Substitutions in a minibinder designed against a Bacteroidota DUF1987 domain-containing protein

The starting design was a helical minibinder of 70 residues, modelled with its second and third helices lying against a DUF1987 domain-containing protein from Bacteroidota. The target sequence used may represent a single domain of that protein. All structures were computed, and each effect was obtained by comparing predicted interfaces, with nothing measured.

Target sequence: MHKLSIKAKKDSPEVLFDPETNIFKVVGICHPENVTVFFQPAIDWLDSYKSYLTKAGKDDKKDIKVIFFFRYFNSASYKYLITLLHKINEFTELGIGVFVEWHYEKDDEEMKESGIELFEFSMLKMPYVCIESEF

Starting binder sequence: GVEEFLELLKKTEKALNEMPPDESEIYVLVHNAIVSEYEKLSPNISNEKLKKYLKIVKKLYKLIEADKQQ

On binder helix 2, Ile26 rested against target Lys79 and Ile82, Tyr27 against Lys79, Val30 against Phe121, and Glu37 against the loop residue Met123. On helix 3, Ile56, Lys59, Leu60 and Leu63 gathered around target Phe121, while Tyr53 met Met123 and Lys52 met Glu120. Salt bridges joined binder Lys55 to target Glu120 and binder Asp67 to target Lys79. Each round was made from, and compared with, the best design up to that point, termed the parent sequence.

Round 1. With V30T, predicted binding stayed about where it was. On helix 2, Thr30 kept the contact that valine had made with target Phe121 and added a hydrogen bond to target His86. Nearby, binder Leu29 gained a contact with target Thr83, while binder Ile26 lost its contact with Ile82. Threonine is close to valine in shape, and the gains and losses may have offset one another. The substitution was not kept.

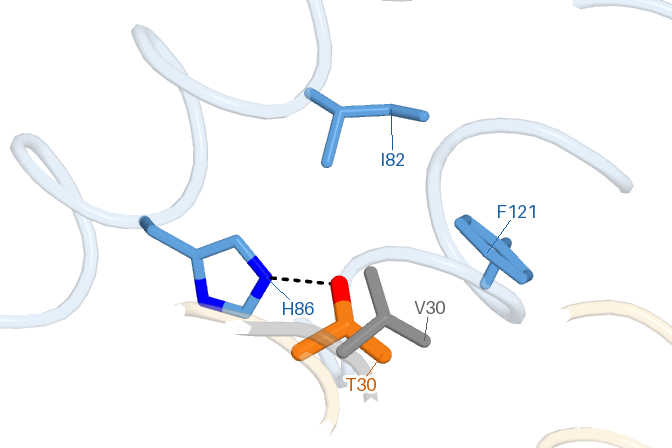
V30T beside target Ile82, His86 and Phe121, with the old side chain in gray, the new one in orange and the target residues in blue. These views use one predicted model apiece and draw its polar contacts as dashes; only those that persist from model to model count as bonds in the text.

Round 2. E37F rendered the design a far weaker binder in the prediction. Glu37 on helix 2 had lain against target Met123, but the variant could not be placed reliably on the target. Although aromatic rings often pair well with methionine, this site may have lacked room for a rigid, bulky side chain. The parent sequence was retained.

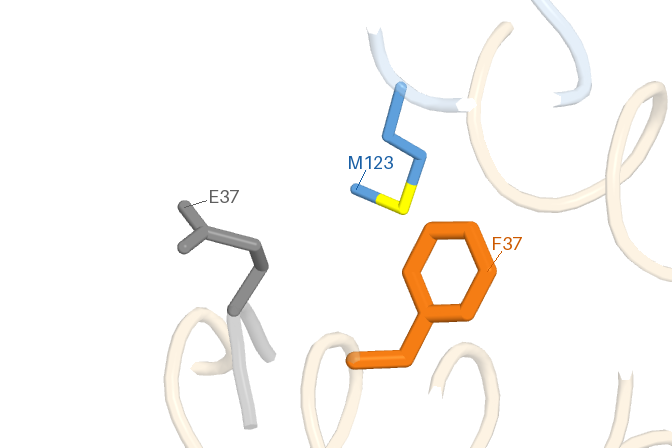
E37F laid onto the parent's pose, with target Met123.

Round 3. In the computation, A33G, L60V and L63F together appeared to compromise binding. Ala33 on helix 2 had grazed target His86 and Met123, and both leucines on helix 3 had pressed against target Phe121. No dependable bound arrangement emerged. Glycine could have loosened the helix, and resizing the leucines could have spoiled the fit around the ring, but these effects were not separated. All three were discarded.

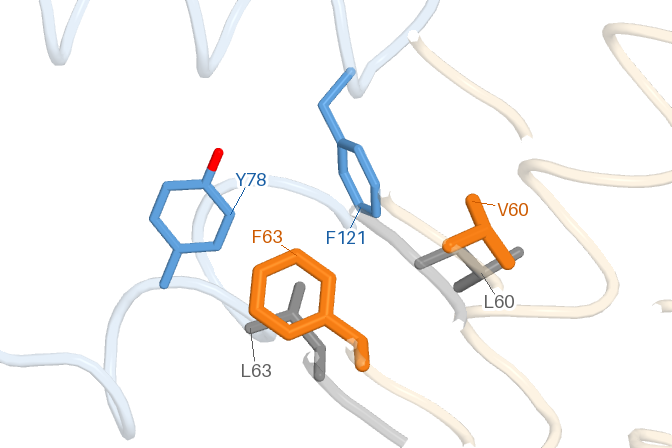
L63F and L60V near target Tyr78 and Phe121.

Round 4. Predicted binding went down with Y27T. Tyr27 on helix 2 had leaned on target Lys79, and with threonine the binder's position became uncertain. A tyrosine ring offers a broad face to the hydrocarbon stretch of a lysine, which the short threonine probably could not match. Tyr27 was kept.

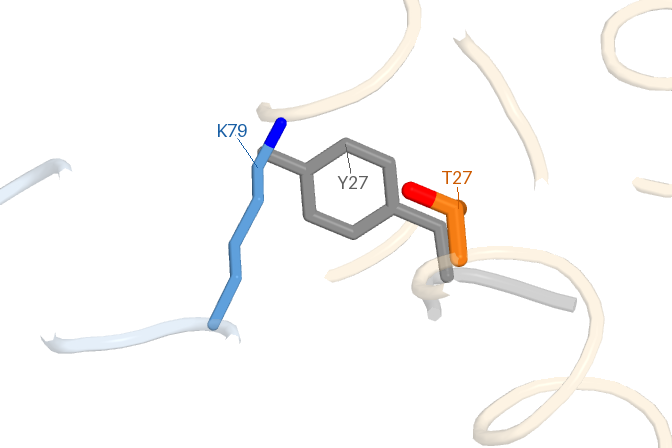
Y27T next to target Lys79.

Round 5. Y27E made the binder less potent at binding the target, as modelled. Glutamate could in principle have paired with target Lys79, but no trustworthy complex was obtained. Together with round 4, this suggested that the ring's packing surface was worth more here than a small polar group or an opposite charge. The parent sequence was unchanged.

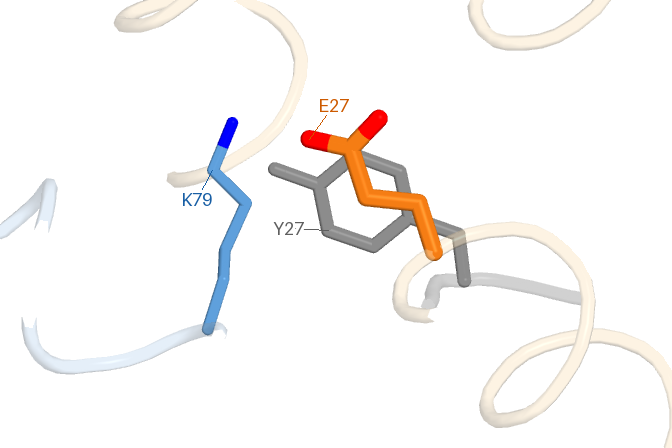
Y27E next to target Lys79.

Round 6. According to the prediction, I56F appeared to boost binding. Ile56 on helix 3 had contacted target Glu120 and Phe121, and Phe56 kept both partners while also reaching Met123. The larger ring plausibly covered more of the nonpolar surface running from the target helix into the adjoining loop. This variant became the parent sequence.

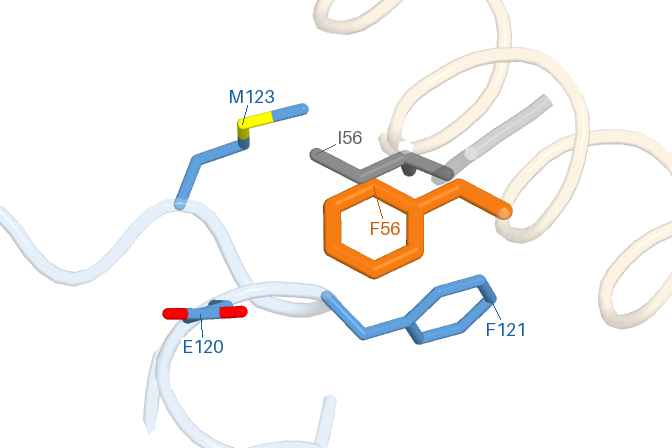
I56F with target Glu120, Phe121 and Met123.

Round 7. With K62S, computed binding held roughly steady. Neither lysine nor serine at this helix 3 position made a persistent contact with the target, which probably explained why the loss of length and charge mattered little. The substitution was not carried forward.

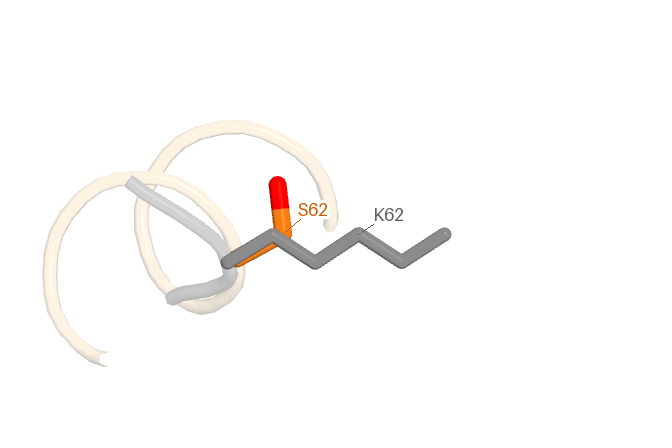
K62S, with no target residue near enough to be drawn.

Round 8. A33T left the binder neither clearly more nor less potent in the model. Ala33 on helix 2 had only brushed target Met123, whereas Thr33 settled against it. The closer contact brought no evident benefit, perhaps because threonine is less favorable than alanine within a helix. Ala33 was retained.

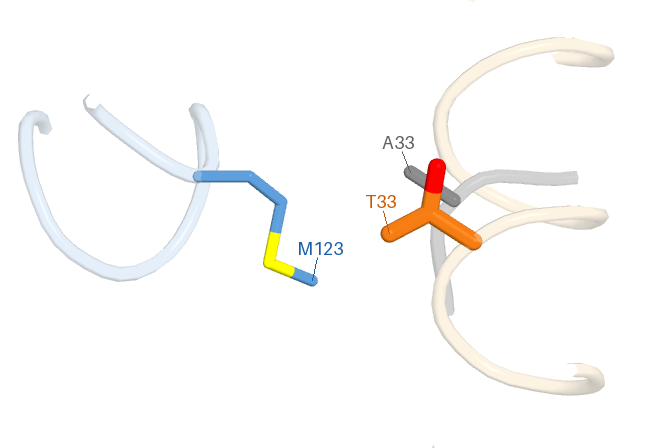
A33T beside target Met123.

Round 9. As computed, E23G, A33S and I34T, all on helix 2, appeared to weaken binding. Gly23 preserved the backbone hydrogen bond from Glu23 to target Lys79. Ser33 made fuller contact with target Met123 than alanine had, but Thr34 only skimmed that methionine, against which Ile34 had packed. Binder Lys59 also gained a contact with target Glu117. Poorer nonpolar cover for Met123 or a more flexible helix could have been responsible, though no substitution was isolated. The set was dropped.

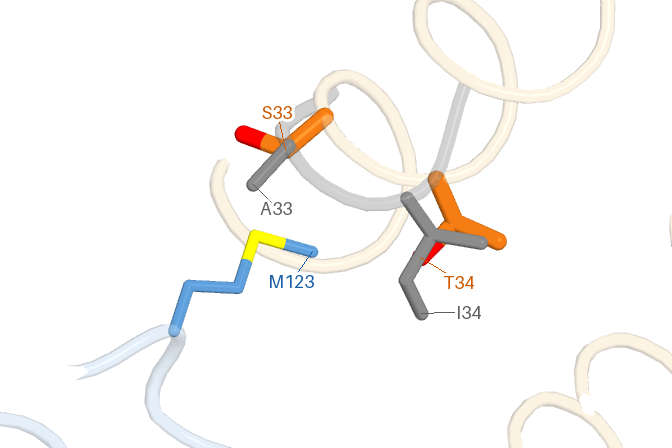
A33S and I34T beside target Met123.

Round 10. Predicted binding fell sharply with E23Q, I26K and F56N. In the parent, the Glu23 backbone had bonded to target Lys79, Ile26 had nestled among target Lys79, Ile82, Thr83 and His86, and Phe56 had spanned target Glu120, Phe121 and Met123. The variant had no reliable placement. Making a well-packed hydrophobic residue polar on each binding helix was a likely cause, although the share of each change was unknown. None was kept.

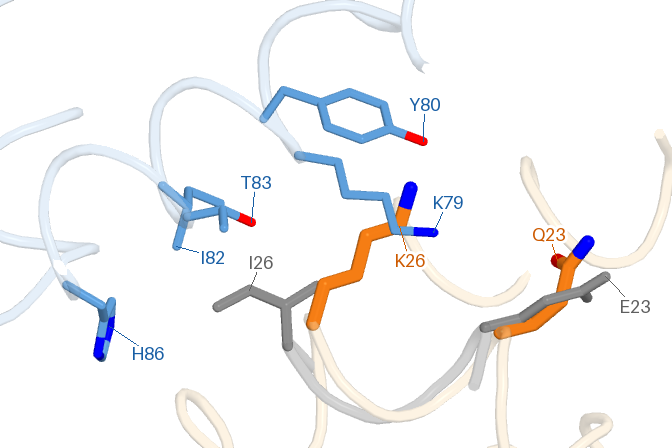
I26K and E23Q laid onto the parent's pose, with target Lys79, Tyr80, Ile82, Thr83 and His86.

Round 11. A33P rendered the binder far less potent in the prediction. Ala33 had made only glancing contact with target Met123, yet the variant could not be docked with confidence. Since threonine had been tolerated here, the likely cause lay in the backbone: proline lacks the amide hydrogen needed for helical hydrogen bonding and may have distorted helix 2. The parent sequence stood.

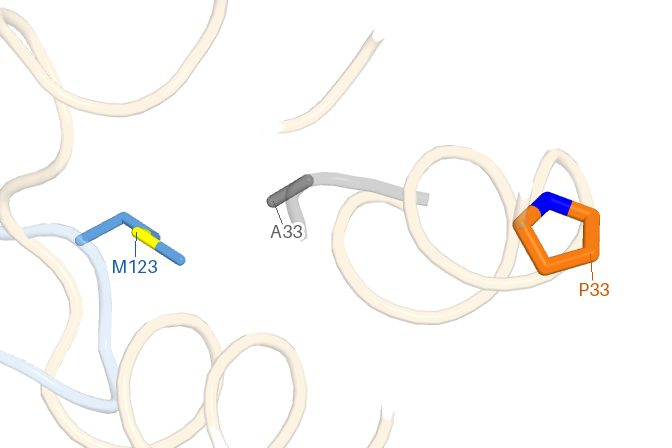
A33P superposed on the parent's pose, with target Met123.

Round 12. In the model, E23R, L29V and K55F together appeared to be neutral. Arg23 only grazed target Lys79, without the earlier backbone hydrogen bond, while Val29 sat more firmly on target His86 than leucine had. Lys55, which in this parent formed a salt bridge with target Glu117, gave way to a phenylalanine that lay against the same residue. Binder Lys52 gained a salt bridge with target Glu120. These exchanges may have balanced, and they were not adopted.

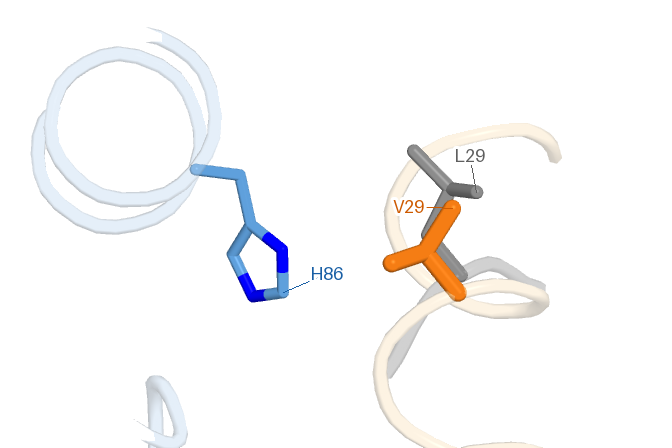
L29V next to target His86.

Round 13. With E23S, K55I and L63N, predicted binding dropped steeply. The parent had a backbone hydrogen bond from Glu23 to target Lys79, a salt bridge from Lys55 to target Glu117, and packing between Leu63 and target Phe121. The variant's binding mode was unresolved. Because positions 23 and 55 had accepted other changes in round 12, the polar asparagine at 63 was the leading suspect, though it was not tested alone. The set was rejected.

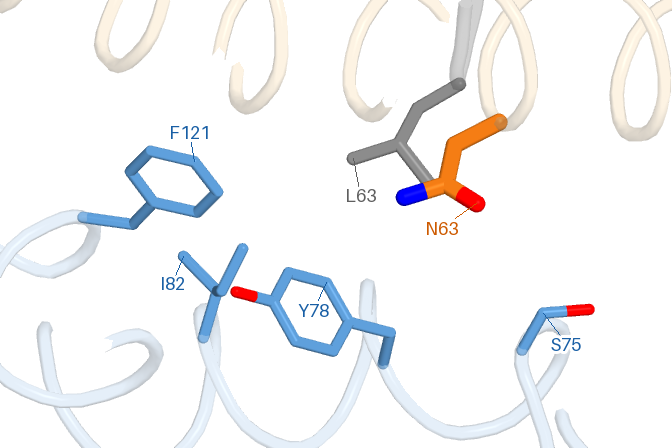
L63N with target Ser75, Tyr78, Ile82 and Phe121.

Round 14. Y53I made the design a much weaker predicted binder. Tyr53 on helix 3 had touched target Met123 only lightly in this parent, yet the variant found no well-defined position on the target. That contact did not explain so large a loss; the ring may also have supported the binder's own fold. Tyr53 was kept.

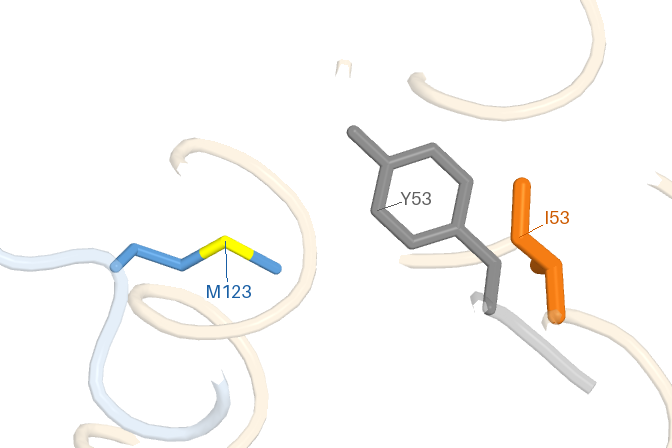
Y53I overlaid on the parent's pose, with target Met123.

Round 15. By the calculation, L60N appeared to impair binding. Asn60 on helix 3 still lay against target Phe121, as leucine had. The difference presumably came from the chemistry of the contact, since a polar amide is costly to bury against a phenyl ring without hydrogen-bonding partners. The substitution was discarded.

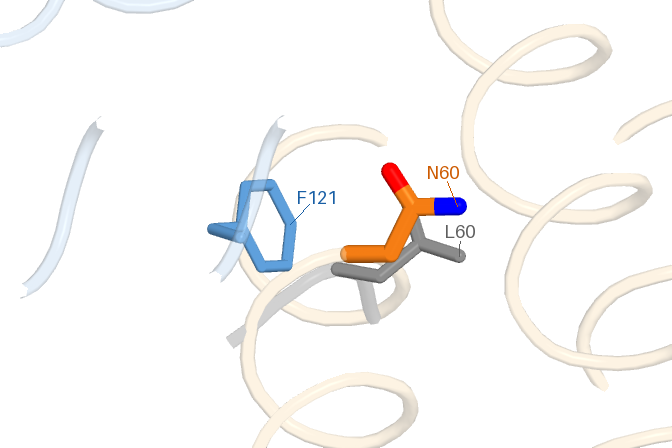
L60N beside target Phe121.

Round 16. Predicted binding rose greatly with L6K, L29K and H31F. On helix 2, Leu29 had scarcely reached target His86, whereas Lys29 formed a salt bridge with target Glu90. Position 6 on helix 1 and position 31 on helix 2 had no lasting target contact before or after. The new charge pair was the most direct explanation, but effects of the other two substitutions on the fold could not be excluded. All three entered the parent sequence.

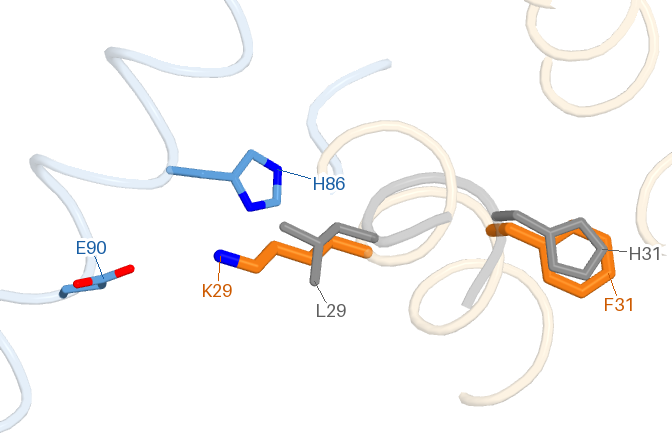
L29K and H31F, with target His86 and Glu90.

Round 17. L63T left the binder far less potent, as predicted. Leu63 on helix 3 had lain against target Tyr78 and Phe121, and with threonine no credible complex was found. A shorter, partly polar side chain probably could not fill the space beside these rings, in keeping with the suspicion raised in round 13. Leu63 was retained.

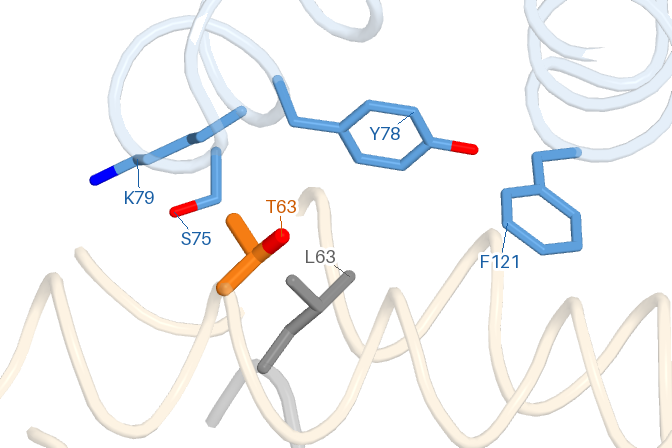
L63T with target Ser75, Tyr78, Lys79 and Phe121.

Round 18. In the prediction, K29T, E37W and Y53F appeared to compromise binding severely. Lys29 had paired with target Glu90, and Glu37 and Tyr53 had both rested on target Met123. The variant could not be positioned with any certainty. Threonine could not supply the salt bridge, and tryptophan resembled the bulky substitution of round 2, but neither these effects nor the loss of the tyrosine hydroxyl could be singled out. The parent sequence was kept.

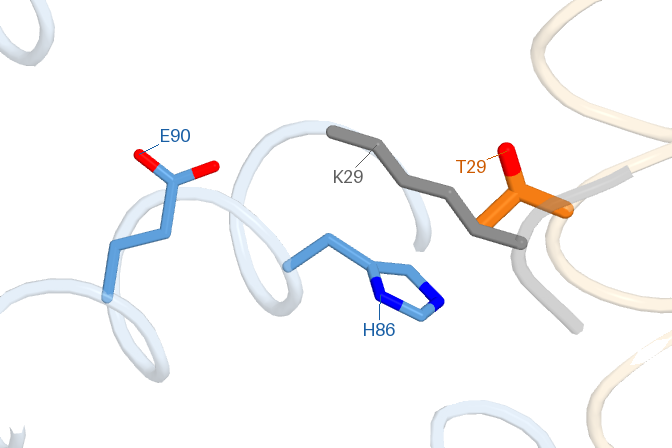
K29T near target His86 and Glu90.

The best design overall came from round 16 and carried L6K, L29K, H31F and I56F. It was predicted to bind far better than the starting design, and its interface was modelled with confidence.

Final binder sequence: GVEEFKELLKKTEKALNEMPPDESEIYVKVFNAIVSEYEKLSPNISNEKLKKYLKFVKKLYKLIEADKQQ

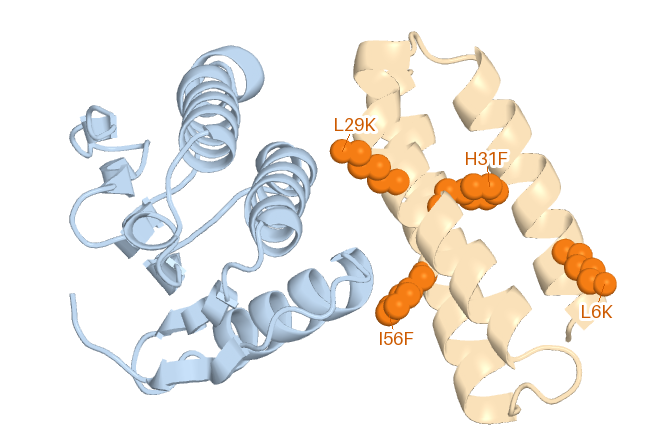
The whole final complex, with the target in pale blue, the binder in pale orange and the side chains changed by L6K, L29K, H31F and I56F as orange spheres.

Taken together, the predictions favored a binder that covered target Phe121 and Met123 with closely fitting nonpolar side chains. On helix 3, this meant phenylalanine at 56, reaching both residues, and leucines at 60 and 63, with Leu63 and Lys59 also meeting target Tyr78. Binder Val30 added to the cover of Phe121, while Ala33, Ile34, Glu37 and Tyr53 surrounded Met123. Around target Lys79, the preferred design offered hydrophobic Ile26, aromatic Tyr27, a backbone hydrogen bond from position 23 and a salt bridge from Asp67. Lysine at 29, facing target Glu90, was also favored, although its benefit was seen only alongside L6K and H31F.

The predictions tolerated threonine at binder positions 30 and 33 and serine at 62, without gain. They disfavored polar replacements for Leu60 and Leu63, removal of the aromatic ring at 27 or 53, a bulky aromatic at 37 and proline at 33 within helix 2, as well as a combination that made positions 26 and 56 polar.